The starting design was a 117-residue nanobody (VHH) directed at the bacterial regulatory protein MerR.

Target sequence: MPTQKSDLIPIGEVANQLGITTRTIRYYEEIGLMGCPERLSGNTRMYGRPDILRLKFILKLKELGITLKEMQELAENFDVHNQDFATITPKLLDILDSHINKVDEKIAKLSSLRKEVVEYRARIVDILKGKTQPIQ

Starting nanobody: EVQLVESGGGLVQPGGSLTLSCAASGFTFRLFRMAWYRQAPGKKRELVAYIKRSGGAKYMKSVKGRFTISRDNAKNSVYLQMNSLRAEDTAVYYCAALDFFGNAAYWGQGTLVTVSS

Predicted starting complex, target first:
């Protein structure tokens, strides 16, 4: 059964609700991340709940730093005849593990940088204390 | 504007061959998996074959070994070579571009294939 018209919302409202632009949604449609939405007589793109859930999934992958290339590789493993998400789970886990490792590396680098900044700040404070001595 | 334009349909005798073509424009063709669907009178539209960006292809059981889907990213085109045609292959054939989830994002208007003596 198609989604009832009362459950459909226009692209502008979807963009506002999800905190993105209509250009972003159109771009995802152009590059194959999103399907073509149902249209009303004014050629306005209208989105139902399944479309919104699919868009949220794509946005979550982007938020996790998964690239367009990785998303396309994931899609290549999806069996169109049998649309069972279990077919992509091993590949998705591999991608997520890679991203976890990359995030762990960034955390280590940021932690090291923080220590360097703190240590350097302390040295500057010591220099300032030396400069507060009366000039002779 | 997105356009998918099918061509190559016609009347053919059982056992014959026919090549369908689909020219695409208005979207980034190389990023899409492409598919052929068909719809016989009084029946639901069904997926016949699809081809991945990498060129790997999948077929419905009844056409496997007889049909070959291919793509040419330089020409933004996808093809369906149909051999050993049978009366049950009579249908309107539609070109489609598939989204991430495997749903048809864009459709052509279709080309009629009639297999009859």
């Amino acid at each position: 059964m198609p989604t009832q018209k009362s459950d459909l919302i226009p692209i502008g409202e979807v963009a506002n609700q999800l905190g993105i632009t209509t250009r972003t949604i159109r771009y995802y449609e152009e590059i194959g991340l999103m399907g073509c939405p149902e249209r009303l007589s004014g050629n306005t793109r209208m989105y139902g709940r399944p479309d919104i859930l699919r868009l949220k999934f794509i946005l979550k992958l982007k938020e996790l730093g998964i690239t367009l290339k990785e998303m396309q590789e994931l899609a290549e493993n999806f069996d169109v005849h049998n649309q069972d998400f279990a077919t992509i789970t091993p590949k998705l886990l591999d991608i997520l593990d890679s991203h976890i490792n990359k995030v762990d590396e960034k955390i280590a680098k940021l932690s090291s940088l923080r220590k360097e900044v703190v240590e350097y700040r302390a040295r500057i404070v010591d220099i300032l204390k030396g400069k507060t001595q009366p000039i002779q | 504007e997105v356009q998918l334009v099918e061509s190559g349909g016609g009347l053919v005798q059982p056992g014959g061959s026919l090549t369908l073509s689909c020219a695409a424009s208005g979207f980034t063709f190389r990023l899409f998996r492409m598919a052929w669907y068909r719809q016989a009178p009084g029946k639901k539209r069904e997926l016949v074959a699809y081809i991945k960006r990498s060129g790997g292809a999948k077929y419905m059981k009844s056409v496997k070994g007889r049909f070959t889907i291919s793509r040419d990213n330089a020409k933004n085109s996808v093809y369906l070579q149909m051999n050993s045609l049978r009366a049950e292959d009579t249908a309107v054939y539609y070109c489609a571009a598939l989204d991430f989830f495997g749903n048809a994002a864009y459709w052509g208007q279709g080309t009629l294939v009639t297999v009859s003596s």

All structures and effects described here were computed rather than measured, and real binding may differ. Residues are numbered sequentially along each chain, not by an antibody scheme.

The nanobody's CDR3 laid Phe100 and Phe101 against a largely hydrophobic target surface that included Leu33, Phe57, Met71, Leu74 and Ala75. CDR1 rested against target residues 30 to 32 and extended Arg33 toward the target's backbone. In CDR2, Lys52, Arg53 and Ser54 gathered around target Glu76, while Tyr50 joined framework Leu47 against target Val80 and His81.

## Candidate 1: Leu98Asn

The CDR3 substitution Leu98Asn was predicted to weaken binding greatly. Leucine had rested against target Val80, and with asparagine the nanobody could not be placed reliably. A polar amide was probably a poor partner for that nonpolar side chain.

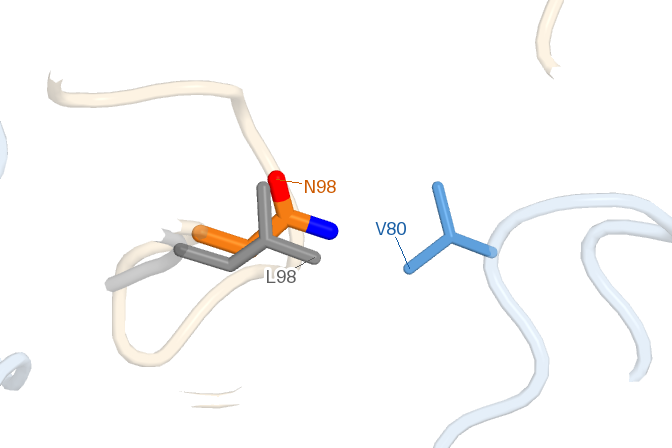
Leu98Asn beside target Val80, with the old side chain in gray, the new one in orange and the target in blue. In every panel, a dashed line is a polar contact in that particular model; some don't hold up in repeat predictions, and the text doesn't count them.

## Candidate 2: Tyr50Gln, Lys52His, Lys58Asn

With Tyr50Gln, Lys52His and Lys58Asn in CDR2, predicted affinity fell sharply. Tyr50 and Lys52 had hydrogen-bonded to the target backbone at Val80 and Glu76, respectively, whereas Lys58 only grazed target His81. No dependable complex emerged. Losing the aromatic ring and those bonds was a plausible cause, though the individual effects could not be separated.

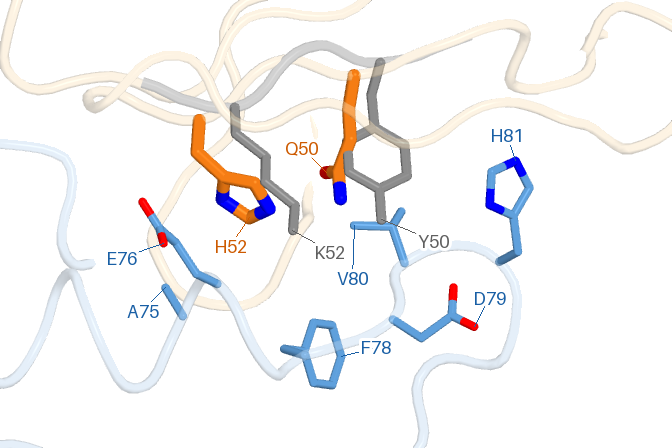
Tyr50Gln and Lys52His with target Glu76, Val80, His81 and their neighbours.

## Candidate 3: Phe32Ile, Arg33Asn, Ser54Tyr

Combining Phe32Ile and Arg33Asn in CDR1 with Ser54Tyr in CDR2 was expected to reduce affinity severely. Phe32 had covered target Glu30, Ile31 and Gly32, Arg33 had bonded to the backbone of target Ala75 and Phe78, and Ser54 to target Glu76. Several anchors may have been disturbed together, but the candidate's position was too uncertain to tell.

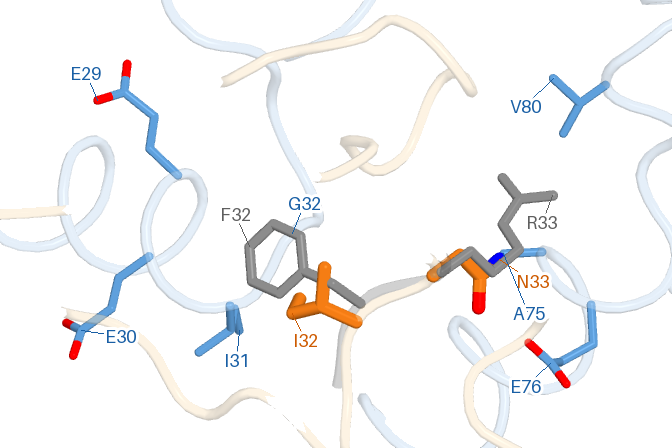
Phe32Ile and Arg33Asn superimposed on the earlier pose, near target Glu30, Ile31, Gly32 and Ala75.

## Candidate 4: Asp99Ala

A nanobody carrying Asp99Ala in CDR3 was predicted to bind more tightly and became the running best. Alanine kept the contact with target Met34 but gave up aspartate's hydrogen bond to the target Gly35 backbone. Elsewhere, binder Asn103 reached target Arg54, and binder Arg33 lost its bond to target Phe78. Removing a charge beside a nonpolar residue may have outweighed the lost bonds.

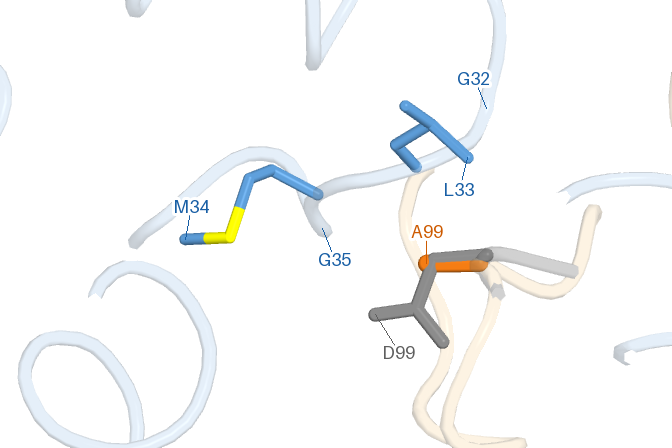
Asp99Ala beside target Gly32, Leu33, Met34 and Gly35.

## Candidate 5: Asn103Phe

Predicted affinity was lower when Asn103Phe was added to CDR3. The ring lay against target Arg54, as asparagine had, while binder Arg33 no longer leaned on target Ala75. A polar side chain seemed better suited to this charged neighbour than a bulky hydrophobic one.

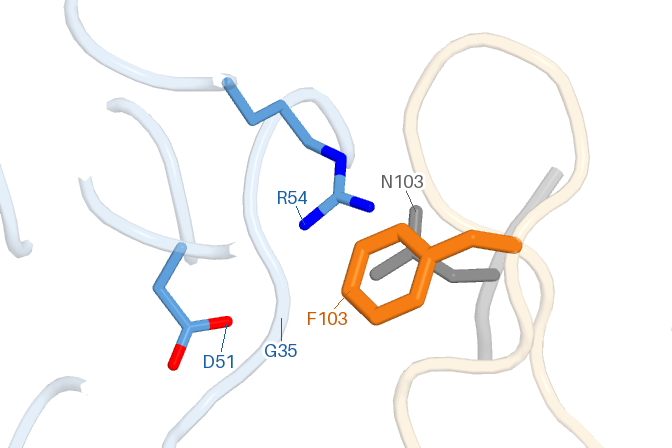
Asn103Phe with target Gly35, Asp51 and Arg54.

## Candidate 6: Arg33Asn, Gly102Asn, Ala105Asp

Arg33Asn, together with Gly102Asn and Ala105Asp in CDR3, gave a far lower predicted affinity. In the running best, Arg33 bonded to the target Ala75 backbone, Gly102 skimmed target Phe78 and Val80, and Ala105 touched target Gly35. Enlarging two small residues might have crowded the loop, but there was no trustworthy pose in which to check.

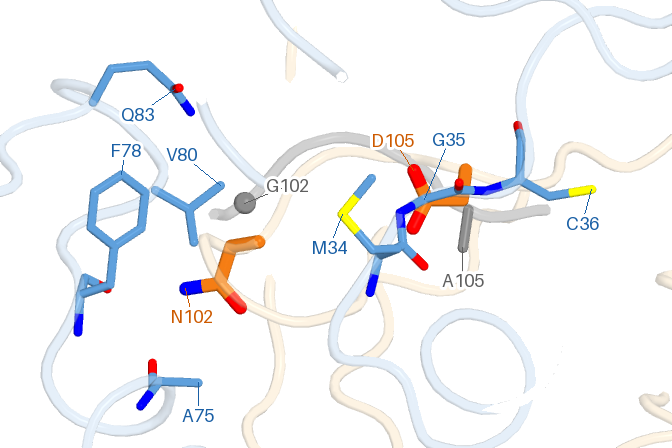
Ala105Asp and Gly102Asn overlaid on the earlier pose, near target Gly35, Phe78 and Val80.

## Candidate 7: Arg33Ser, Asn103Gly, Ala105Tyr

The candidate with Arg33Ser, Asn103Gly and Ala105Tyr was predicted to bind more weakly. Serine lost arginine's hold on target Ala75, and glycine only brushed target Arg54. Tyrosine spread across target Gly35 and Cys36, and the CDR3 phenylalanines gained contacts, but binder Tyr50 and Arg53 lost hydrogen bonds. The added packing apparently did not repay the losses.

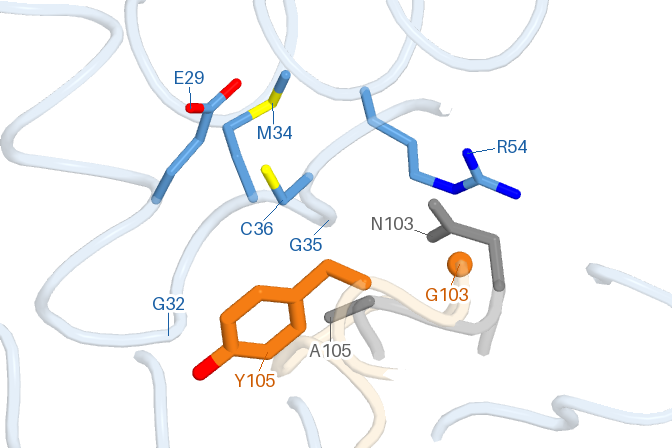
Ala105Tyr and Asn103Gly near target Gly35, Cys36 and Arg54.

## Candidate 8: Asn103Asp

Asn103Asp left predicted affinity essentially unchanged and was not kept. Aspartate stayed against target Arg54 and added a salt bridge to it. Charged groups must shed water to pair, a cost that may have cancelled the attraction.

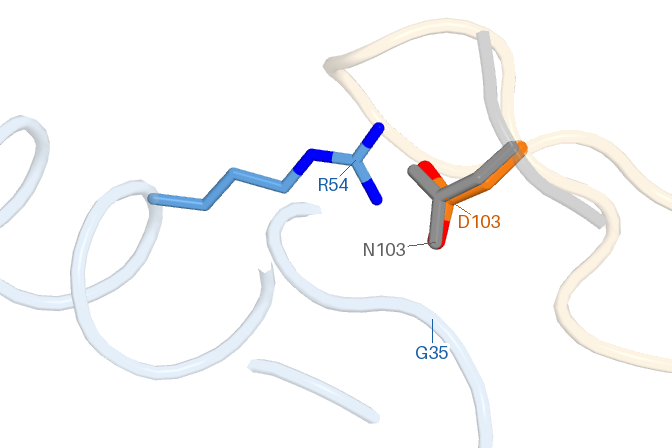
Asn103Asp with target Gly35 and Arg54.

## Candidate 9: Asn103Glu

Asn103Glu was expected neither to enhance nor to reduce affinity appreciably. The longer acid formed a salt bridge with target Arg54 and also hydrogen-bonded to the target Gly35 backbone. These extra contacts brought no clear advantage, so the running best still carried Asp99Ala alone.

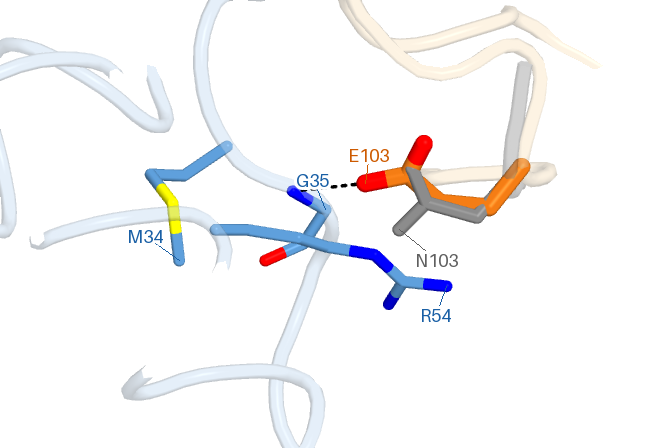
Asn103Glu with target Met34, Gly35 and Arg54.

## Candidate 10: Phe100Gly

Predicted affinity rose with Phe100Gly in CDR3, which joined Asp99Ala in the running best. Glycine preserved the main-chain hydrogen bond to target Gly32 but surrendered the ring's contacts with target Leu33, Phe57, Met71, Leu74, Ala75 and Phe85. Binder Phe101, however, now reached target Leu74, Ala75 and Phe78. The adjacent rings may have competed for one hydrophobic surface, so that removing one let the other settle.

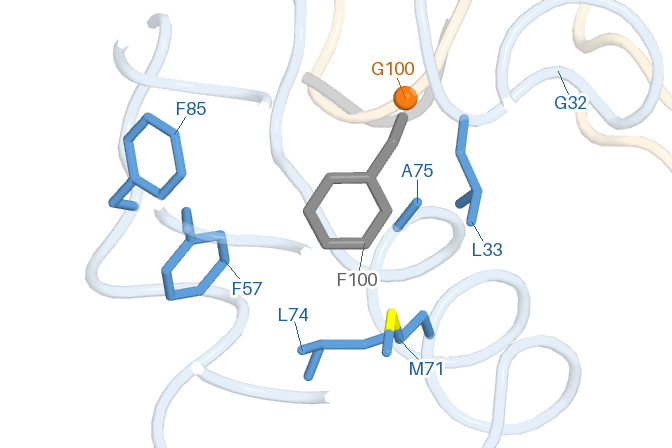
Phe100Gly among target Gly32, Leu33, Phe57, Met71, Leu74, Ala75 and Phe85.

## Candidate 11: Thr28Leu

In CDR1, Thr28Leu was predicted to weaken binding. Threonine and leucine alike made only glancing contact with target Glu30, so the contacts did not explain the result.

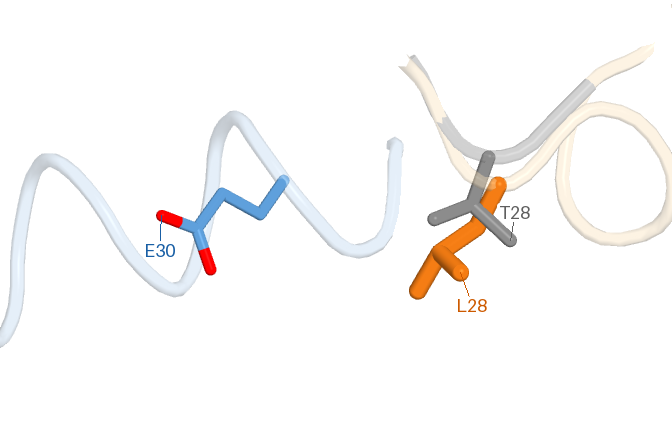
Thr28Leu near target Glu30.

## Candidate 12: Phe101Arg

Phe101Arg in CDR3 caused a steep fall in predicted affinity. The phenylalanine had nestled among target Phe57, Leu74, Ala75, Phe78, Phe85 and Ile88, and with arginine no convincing arrangement was found. This hydrophobic pocket probably offered little to compensate for burying a charge.

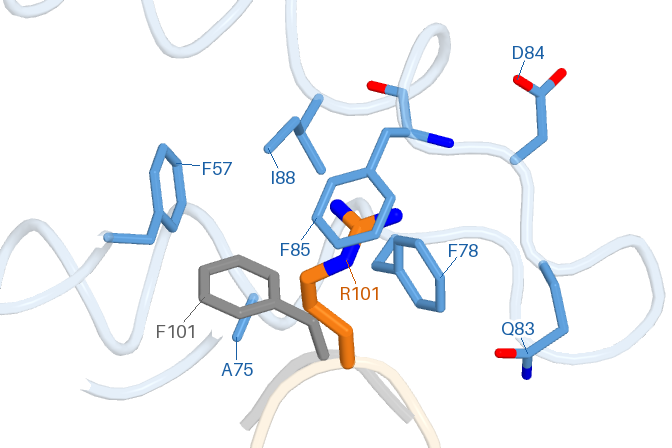
Phe101Arg placed on the earlier pose, among target Phe57, Ala75, Phe78, Phe85 and Ile88.

## Candidate 13: Arg33Ile, Lys58Ser, Asn103Asp

Together, Arg33Ile, Lys58Ser and Asn103Asp were expected to reduce affinity. Ser58 hydrogen-bonded to target His81 and Asp103 paired with target Arg54, but isoleucine could not replace arginine's bonds to the backbone of target Ala75 and Phe78. That loss may have contributed, although no substitution could be blamed individually.

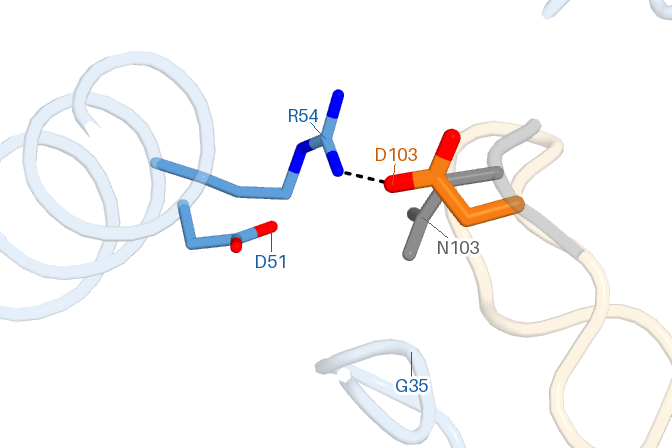
Asn103Asp with target Gly35, Asp51 and Arg54.

## Candidate 14: Arg33Tyr

With Arg33Tyr as the only new substitution, the nanobody was predicted to bind much more weakly. Tyrosine bonded to the target backbone at Ala75 and Glu76, rather than Ala75 and Phe78, and touched target Val80. Binder Arg53 lost its backbone bond to target Glu76, while new bonds appeared elsewhere. The rigid ring may have fitted awkwardly, but the contacts did not account for so large an effect.

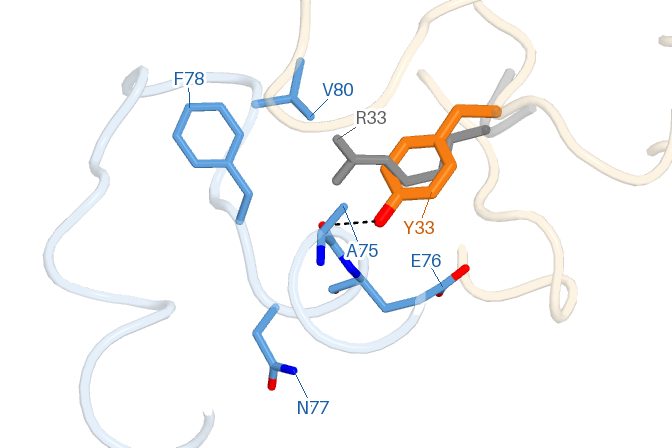
Arg33Tyr with target Ala75, Glu76, Asn77, Phe78 and Val80.

## Candidate 15: Arg33Ile, Gly100Met, Asn103Asp

The combination of Arg33Ile, Gly100Met and Asn103Asp was predicted to strengthen binding and became the running best. Met100 kept the main-chain bond to target Gly32 and added contacts with target Leu33, Met71, Gln72 and Ala75. Asp103 formed a salt bridge with target Arg54 and bonded to the target Gly35 backbone, while Ile33 merely grazed target Val80. The backbones of binder Met60 and Ala104 gained bonds to target His81 and Cys36, respectively, though binder Leu98 left target Val80.

Candidate 13 had shared Arg33Ile and Asn103Asp, so the difference lay in adding Met100, retaining Lys58, or both. Flexible methionine plausibly filled space without crowding binder Phe101.

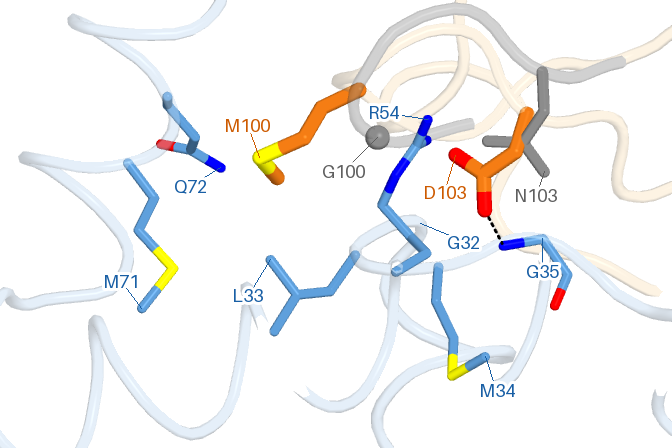
Gly100Met and Asn103Asp with target Gly32, Leu33, Gly35, Arg54, Met71 and Gln72.

## The resulting design

The best design overall was candidate 15, which differed from the start by Arg33Ile, Asp99Ala, Phe100Met and Asn103Asp. Its predicted affinity was far higher than the starting nanobody's, and its interface was modelled with moderate confidence.

Final nanobody: EVQLVESGGGLVQPGGSLTLSCAASGFTFRLFIMAWYRQAPGKKRELVAYIKRSGGAKYMKSVKGRFTISRDNAKNSVYLQMNSLRAEDTAVYYCAALAMFGDAAYWGQGTLVTVSS

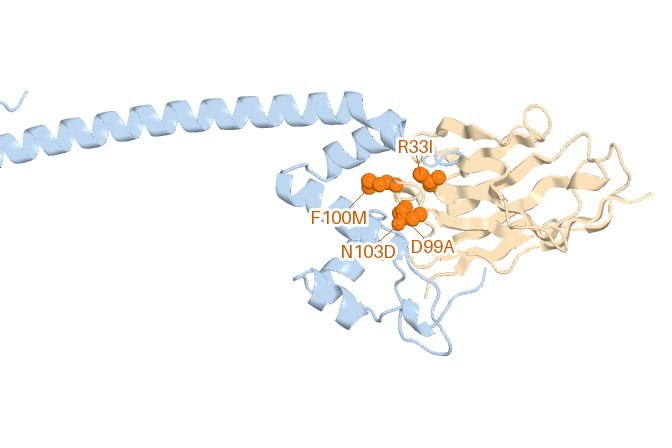
The whole final complex, with the target in pale blue, the binder in pale orange and the side chains that differ from the start as orange spheres.

For this target, the predictions favored a binder with Phe101 in the hydrophobic pocket around target Phe57, Leu74 and Phe78. Beside it, they preferred a small, uncharged alanine at binder position 99 and glycine or methionine over a second ring at 100. Binder position 103 suited an amide or acid facing target Arg54, although a salt bridge alone brought no predicted gain. Every running best also kept Leu47 and Tyr50 against target Val80 and His81, and the polar group of Lys52, Arg53 and Ser54 around target Glu76.

The predictions argued against arginine at binder position 101, asparagine at 98, tyrosine at 33, phenylalanine at 103 and leucine at 28. Overall, they favored one well-seated aromatic anchor with small or flexible neighbours, and polar partners for the target's charged side chains.